Nanobody designs against an isochorismatase family protein from Lactobacillaceae

Target sequence: MKKALLVIDVQTDVVKEAYQHDQIIRKINERISRYRKDDSSALIFIQHEDEELIRGSNGWQFDSMLNVKDDDIVVAKTHPNSFYRTRLQDVLNRLAVTDLEVCGAQTQYCIDTTIRIAHDREYPIEIYRDAYTTVDNEFIDAATTNSYYANMWDGRFATVKEEI

Starting nanobody, numbered sequentially along the chain: QVQLQESGGGLVQAGGSLKLSCTASGLTSDIIQLGWFRQIARKKREFVASIFLKSGKTNYLDSVKGRFIISRDDAKNTLYLQMNSLKPEDTAVYYCAAFEKGGVYPVGDPYGYWGQGTQVTVSS

All structures and binding effects described here are computed predictions, and none has been measured.

1. The binder's Tyr105 to Ser edit seems, in the model, to hurt binding badly. In the starting design this CDR3 tyrosine hydrogen-bonds to the target's Gln47, rests against Arg55, Val74 and Ala76, and pairs its backbone with that of Val74 in a target strand. With serine, the complex cannot be placed reliably, so there are no new contacts to compare. Serine keeps a hydroxyl but probably lacks both the reach to use it and the ring to cover the strand. Tyr105 stays.

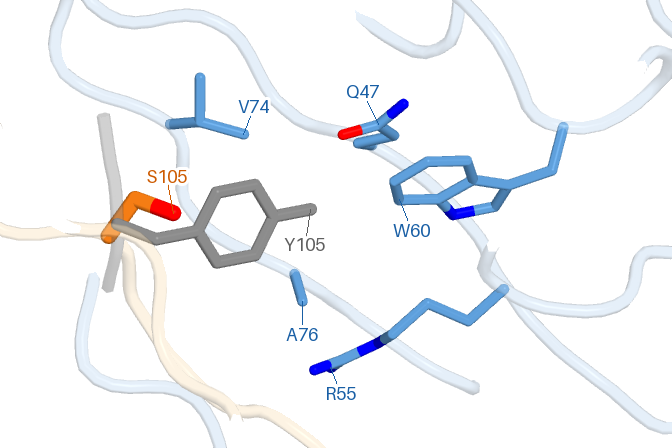
Tyr105 to Ser beside the target's Gln47, Arg55, Trp60, Val74 and Ala76, with the old side chain gray, the new one orange and target residues blue. Throughout, dashed lines are the polar contacts of just the one model drawn; some don't hold up in repeat predictions, and the text doesn't count them.

2. Introduce Gly103 to Glu in CDR3 and the result is a predicted improvement in binding over the starting design. Glycine offers only a backbone hydrogen bond to the target's Ala76. Glutamate keeps that bond, lies along the target's Arg55 and forms a salt bridge with it. The binder's Gly102 also gains a backbone bond to the target's Arg87, while Tyr105 loses contact with Arg55. An acid plausibly suits this spot between target arginines, though the backbone change may contribute too. Glu103 is carried forward.

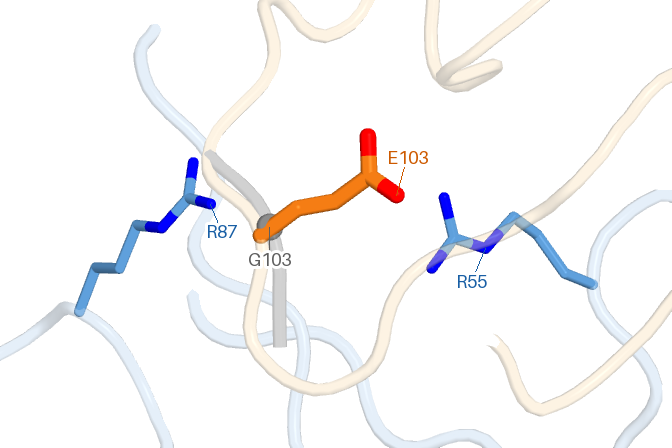
Gly103 to Glu, with the target's Arg55 and Arg87.

3. Gly108 to Ser and Tyr111 to Gly modify CDR3 together, and predicted affinity rises above that of the best design so far. Ser108 retains glycine's backbone bond to the target's Asp70, and adds both close contact with that residue and a side-chain hydrogen bond to its backbone. At 111, the ring that lay against the target's Arg55 is gone, and glycine only grazes it. The binder's framework makes new contacts, Phe37 with the target's Gly56 and Phe47 with Ile54 and Ser57, while Glu103 keeps its salt bridge but lies less snugly against Arg55. Removing the ring may let this target loop settle onto the framework, but neither edit is tested alone. Both are kept.

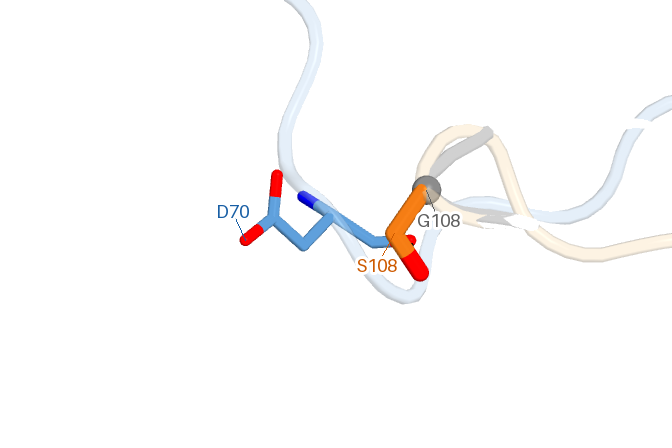
Gly108 to Ser, with the target's Asp70.

4. Taken alone, the Ser108 to Gln mutant is predicted to bind about as tightly as the best design so far. Glutamine preserves the backbone pairing and close contact with the target's Asp70 but loses serine's side-chain hydrogen bond. That bond therefore appears dispensable, and the position seems to have room for a longer polar side chain. Ser108 is retained.

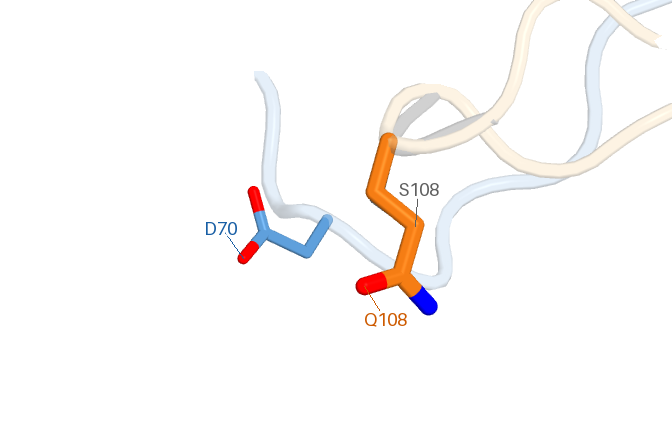
Ser108 to Gln, with the target's Asp70.

5. Gly102 to Phe and Glu103 to Leu are evaluated together in CDR3, and the predicted effect on binding is strongly unfavorable. Phe102 presses against the target's Arg85, Thr86 and Arg87, which glycine only skims. Leu103 keeps the backbone bond to Ala76 and touches Arg55, but cannot form a salt bridge. The binder's Tyr105 loses contact with the target's Trp60 and Ala76, while Asn59 gains a hydrogen bond to the backbone of the target's Glu51. Greasy bulk may fit poorly among these arginines and disturb Tyr105, although the damage cannot be assigned to either edit. Both are dropped.

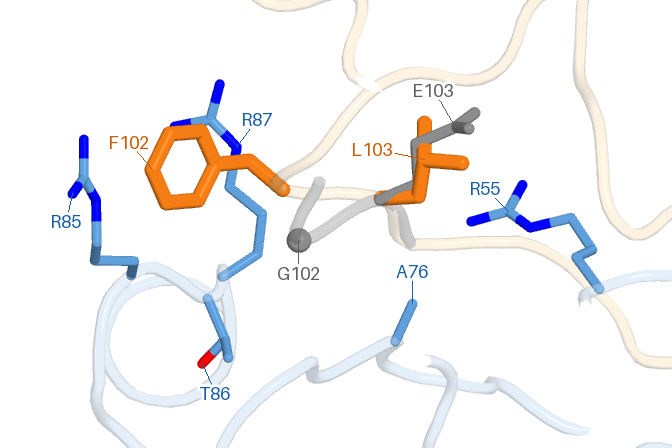
Gly102 to Phe and Glu103 to Leu, with the target's Arg55, Ala76, Arg85, Thr86 and Arg87.

6. The Gly102 to Leu mutant comes out at predicted parity with the best design so far. Leucine settles against the target's Arg55 and Ala76, and the surrounding contacts rearrange. The binder's Glu103 gives up its salt bridge to Arg55 and leans on Arg87 instead, and Phe52 leaves the target's Asp50. The binder's Lys101 and Asn59 gain hydrogen bonds to the backbones of Arg85 and Glu51, respectively. Gains and losses seem to cancel, suggesting that 102 can take some bulk and that the salt bridge can be traded for other contacts. Gly102 stays.

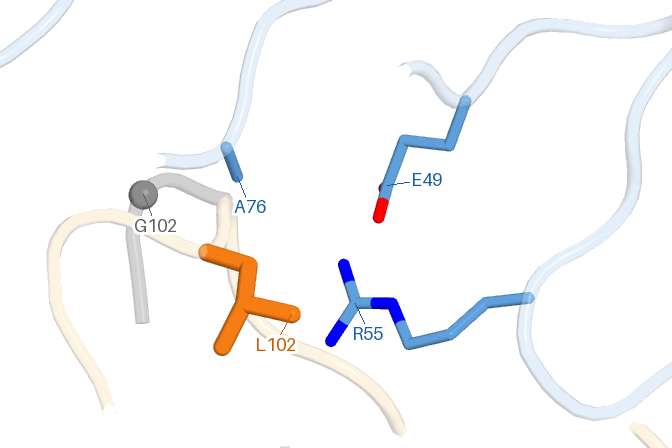
Gly102 to Leu, with the old binder overlaid on the new pose and the target's Glu49, Arg55 and Ala76 drawn.

7. The CDR3 edit Lys101 to Arg seems not to matter for predicted binding. Lysine sits near the target's Arg85, placing like charges together. Arginine makes closer contact with Arg85 but carries the same charge, so any repulsion presumably remains. This swap does not reveal whether a neutral or acidic residue would do better. Lys101 is kept.

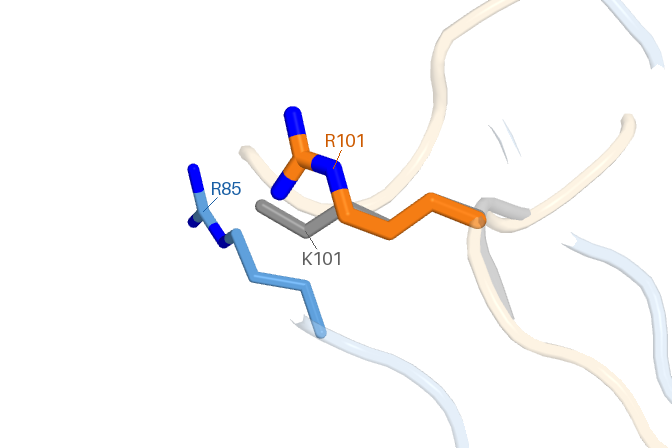
Lys101 to Arg, with the target's Arg85.

8. Put Gly111 to Asp into the binder and a steep decline in binding is predicted. Glycine hardly meets the target's Arg55, and aspartate forms a backbone hydrogen bond to it but no salt bridge. The binder's Gln33 gains a bond to the Arg55 backbone, yet Pro110 loses its own bond to that residue and Tyr105 parts from the target's Trp60. A side chain here may unsettle the neighboring CDR3 contacts, and being near an arginine is evidently not enough to make an acid useful. Gly111 remains.

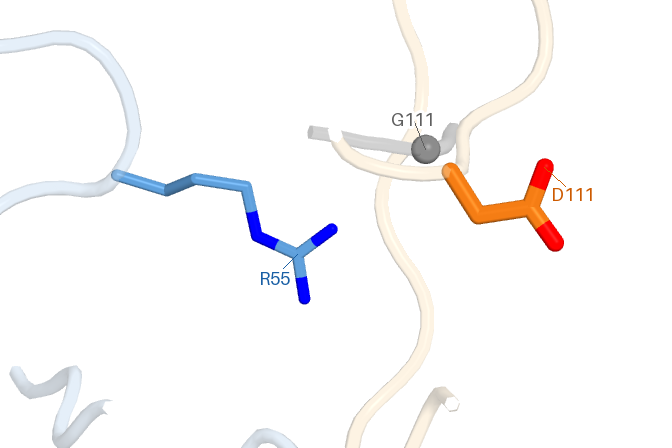
Gly111 to Asp, with the target's Arg55.

9. With Glu103 to Pro and Gly111 to Met, the binder's predicted affinity falls sharply. The model finds no trustworthy arrangement of the complex, so any explanation rests on the old contacts. Proline removes the charge that pairs with the target's Arg55, and its constrained backbone, lacking an amide hydrogen, could disrupt the bond to Ala76. Methionine restores bulk at a position where the best design so far has none. Either edit or both could be responsible, and neither is kept.

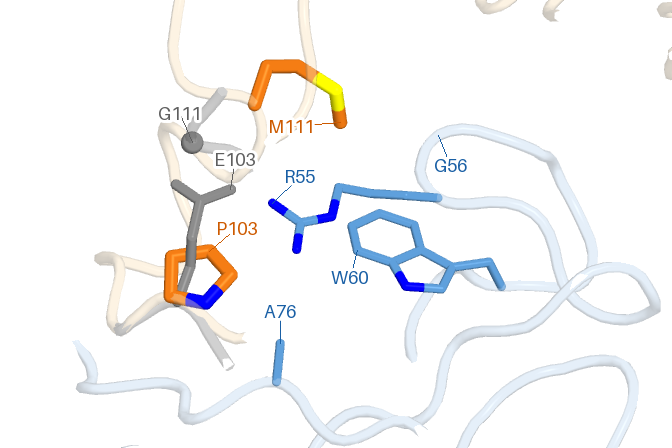
Glu103 to Pro and Gly111 to Met, with the target's Arg55, Gly56, Trp60 and Ala76.

10. On its own, the Gln33 to Glu mutant is expected to bind far less tightly than the best design so far. This CDR1 position only brushes the target's Ile54 and Arg55 with either side chain, and glutamate gains no salt bridge. The binder's Phe47 loses contact with the target's Ser57. So small a change in contacts does not explain the size of the drop, though one possibility is the cost of partly burying an unpaired charge. Gln33 stays.

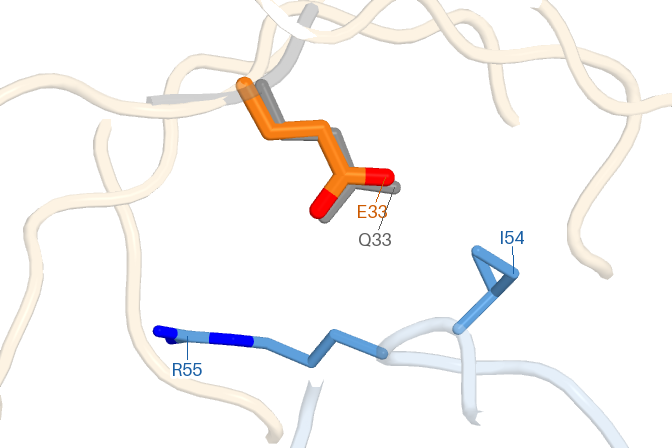
Gln33 to Glu, with the target's Ile54 and Arg55.

11. Glu103 to Asp and Val104 to Ile are assessed as a pair, and the computed verdict on binding is neutral. The shorter acid still forms the salt bridge to the target's Arg55 and the backbone bond to Ala76. Valine at 104 lies against the target's helical Arg87 and Val91, whereas isoleucine keeps Arg87 and exchanges Val91 for the strand residues Ile73 and Val75. The binder's Tyr105 loses its contact with Ala76. Both edits preserve the local chemistry and appear tolerated, although opposing effects could be hidden. Neither is adopted.

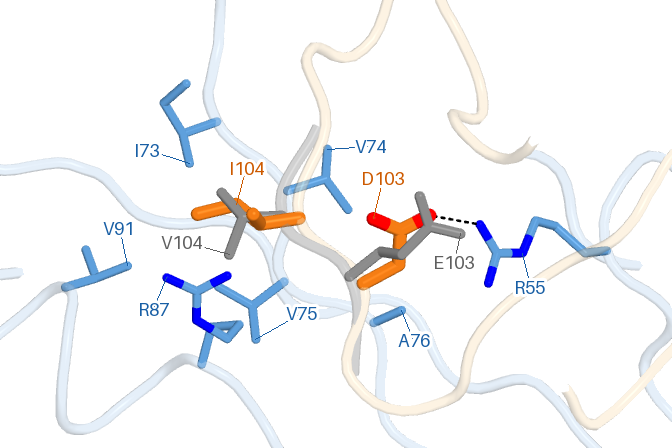
Glu103 to Asp and Val104 to Ile, with the target's Arg55, Ile73, Val74, Val75, Ala76, Arg87 and Val91.

12. The Gly112 to Ala mutant gives a predicted loss of affinity. Both residues make only glancing contact with the target's Arg55 and nothing else changes at the interface, so the contacts offer no explanation. Glycine may allow a backbone shape in this part of CDR3 that alanine disfavors. Gly112 is retained.

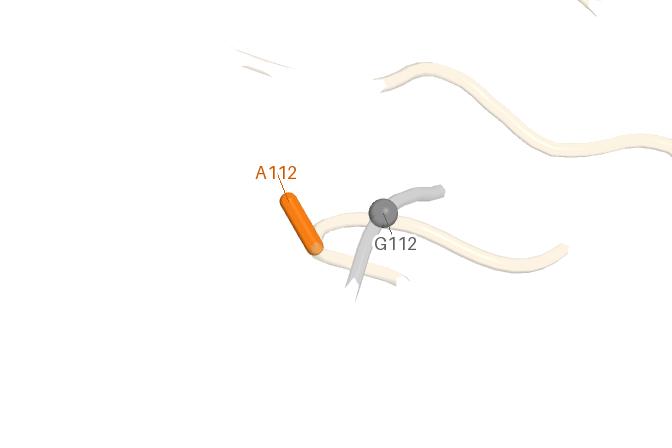
Gly112 to Ala, with no target residue near enough to be drawn.

13. The CDR2 edit Ser50 to Asp seems, by prediction, to weaken binding greatly. Serine and aspartate alike sit just at the edge of the target's Ile54, and the binder's Phe47 again loses the target's Ser57. The contacts alone do not account for so large an effect. As at position 33, the edit puts a charge beside a hydrophobic target residue without a partner, which may be costly. Ser50 stays.

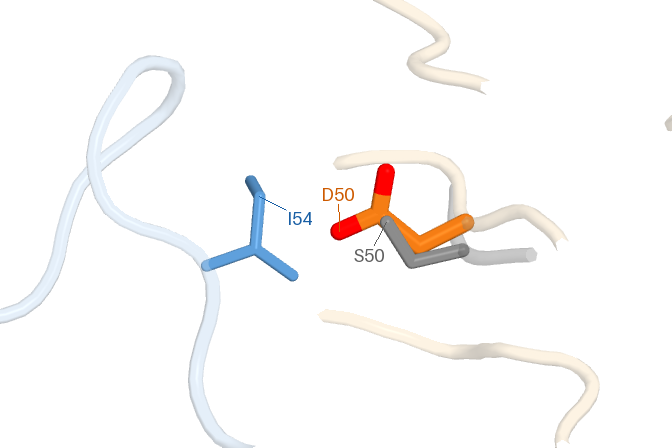
Ser50 to Asp, with the target's Ile54.

14. Introduce Pro110 to Leu in CDR3 and the model predicts an improvement in binding over the best design so far. Like proline, leucine makes a backbone hydrogen bond to the target's Arg55 and rests against Trp60. The only other change is that the binder's Tyr105 loses contact with the target's Ala76, so no new partner explains the gain. The larger, more flexible leucine may cover the tryptophan ring better, or removing proline may relax the loop. Leu110 is carried forward.

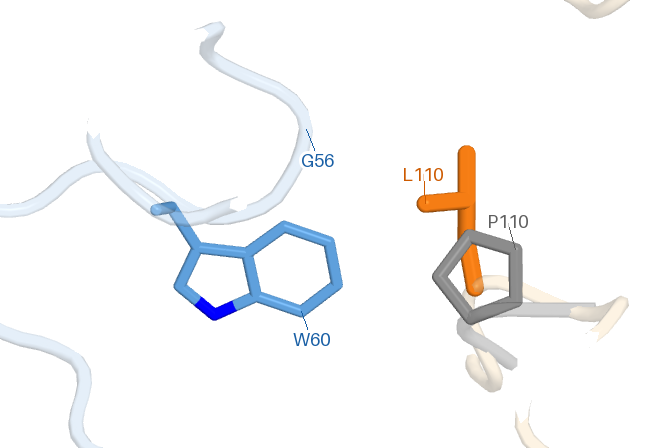
Pro110 to Leu, with the target's Gly56 and Trp60.

15. Pro106 to Val modifies CDR3, and predicted affinity holds roughly steady against the best design so far. Proline touches the target's Asp71, and valine touches both Asp71 and Asp72. A small nonpolar group probably gains little from extra contact with an acidic loop, and proline's rigidity does not appear essential here. Pro106 is kept.

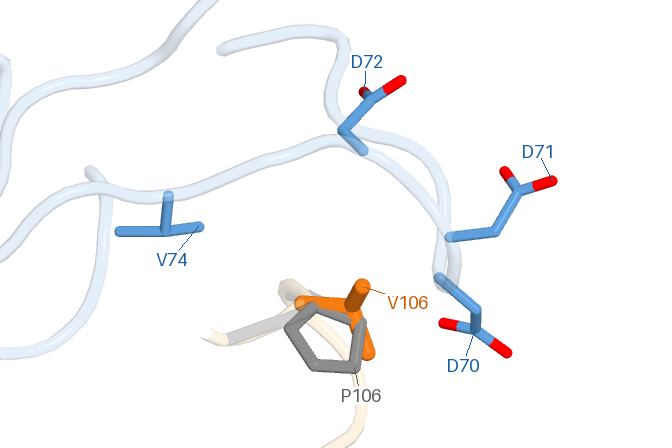
Pro106 to Val, with the target's Asp70, Asp71, Asp72 and Val74.

The best design overall is mutant 14, which carries Gly103 to Glu, Gly108 to Ser, Pro110 to Leu and Tyr111 to Gly. It is predicted to bind far better than the starting nanobody, and its interface is modelled with confidence.

Final sequence: QVQLQESGGGLVQAGGSLKLSCTASGLTSDIIQLGWFRQIARKKREFVASIFLKSGKTNYLDSVKGRFIISRDDAKNTLYLQMNSLKPEDTAVYYCAAFEKGEVYPVSDLGGYWGQGTQVTVSS

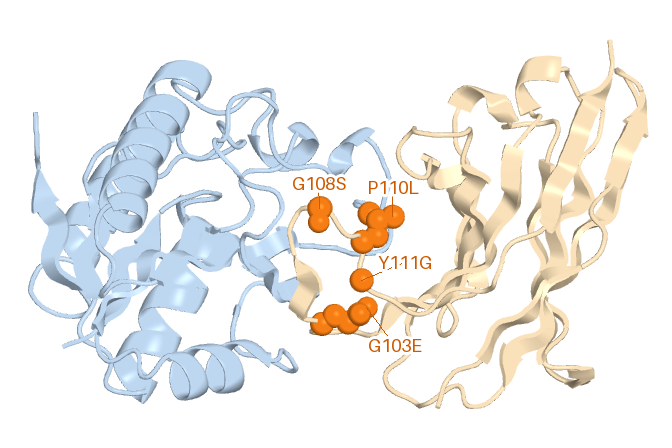
The whole final complex, with the target pale blue, the binder pale orange and the side chains that differ from the start as orange spheres.

The predictions favor a binder whose CDR3 pairs its backbone with the target's Asp70, Asp72, Val74 and Ala76, through binder positions 103, 105, 107 and 108. Along that stretch they favor tyrosine at 105, reaching the target's Gln47, Val74 and Trp60, and an acid at 103 near Arg55. Branched hydrophobic residues suit 104, beside Arg87, and 110, against Trp60. Positions 106 and 108 allow some variety, 102 accepts glycine or leucine, and 101 does equally well with lysine or arginine.

The rest of the modelled interface holds the target's loop from Asp50 to Ser57. The binder's Phe37, Phe47 and Phe52 cover it, Ser55 and Lys57 bond to the target's Glu51, and Lys57 pairs with Glu52. These residues, like Val107, are never varied, so their importance is inferred from contacts alone.

The predictions favor keeping glycine at binder positions 111 and 112. They argue against shrinking Tyr105 to serine, placing an acid at 33, 50 or 111, and combining Phe102 with Leu103 or Pro103 with Met111. Acidic side chains look useful where they can reach a target arginine, and costly where they are left unpaired beside the target's Ile54 and Arg55.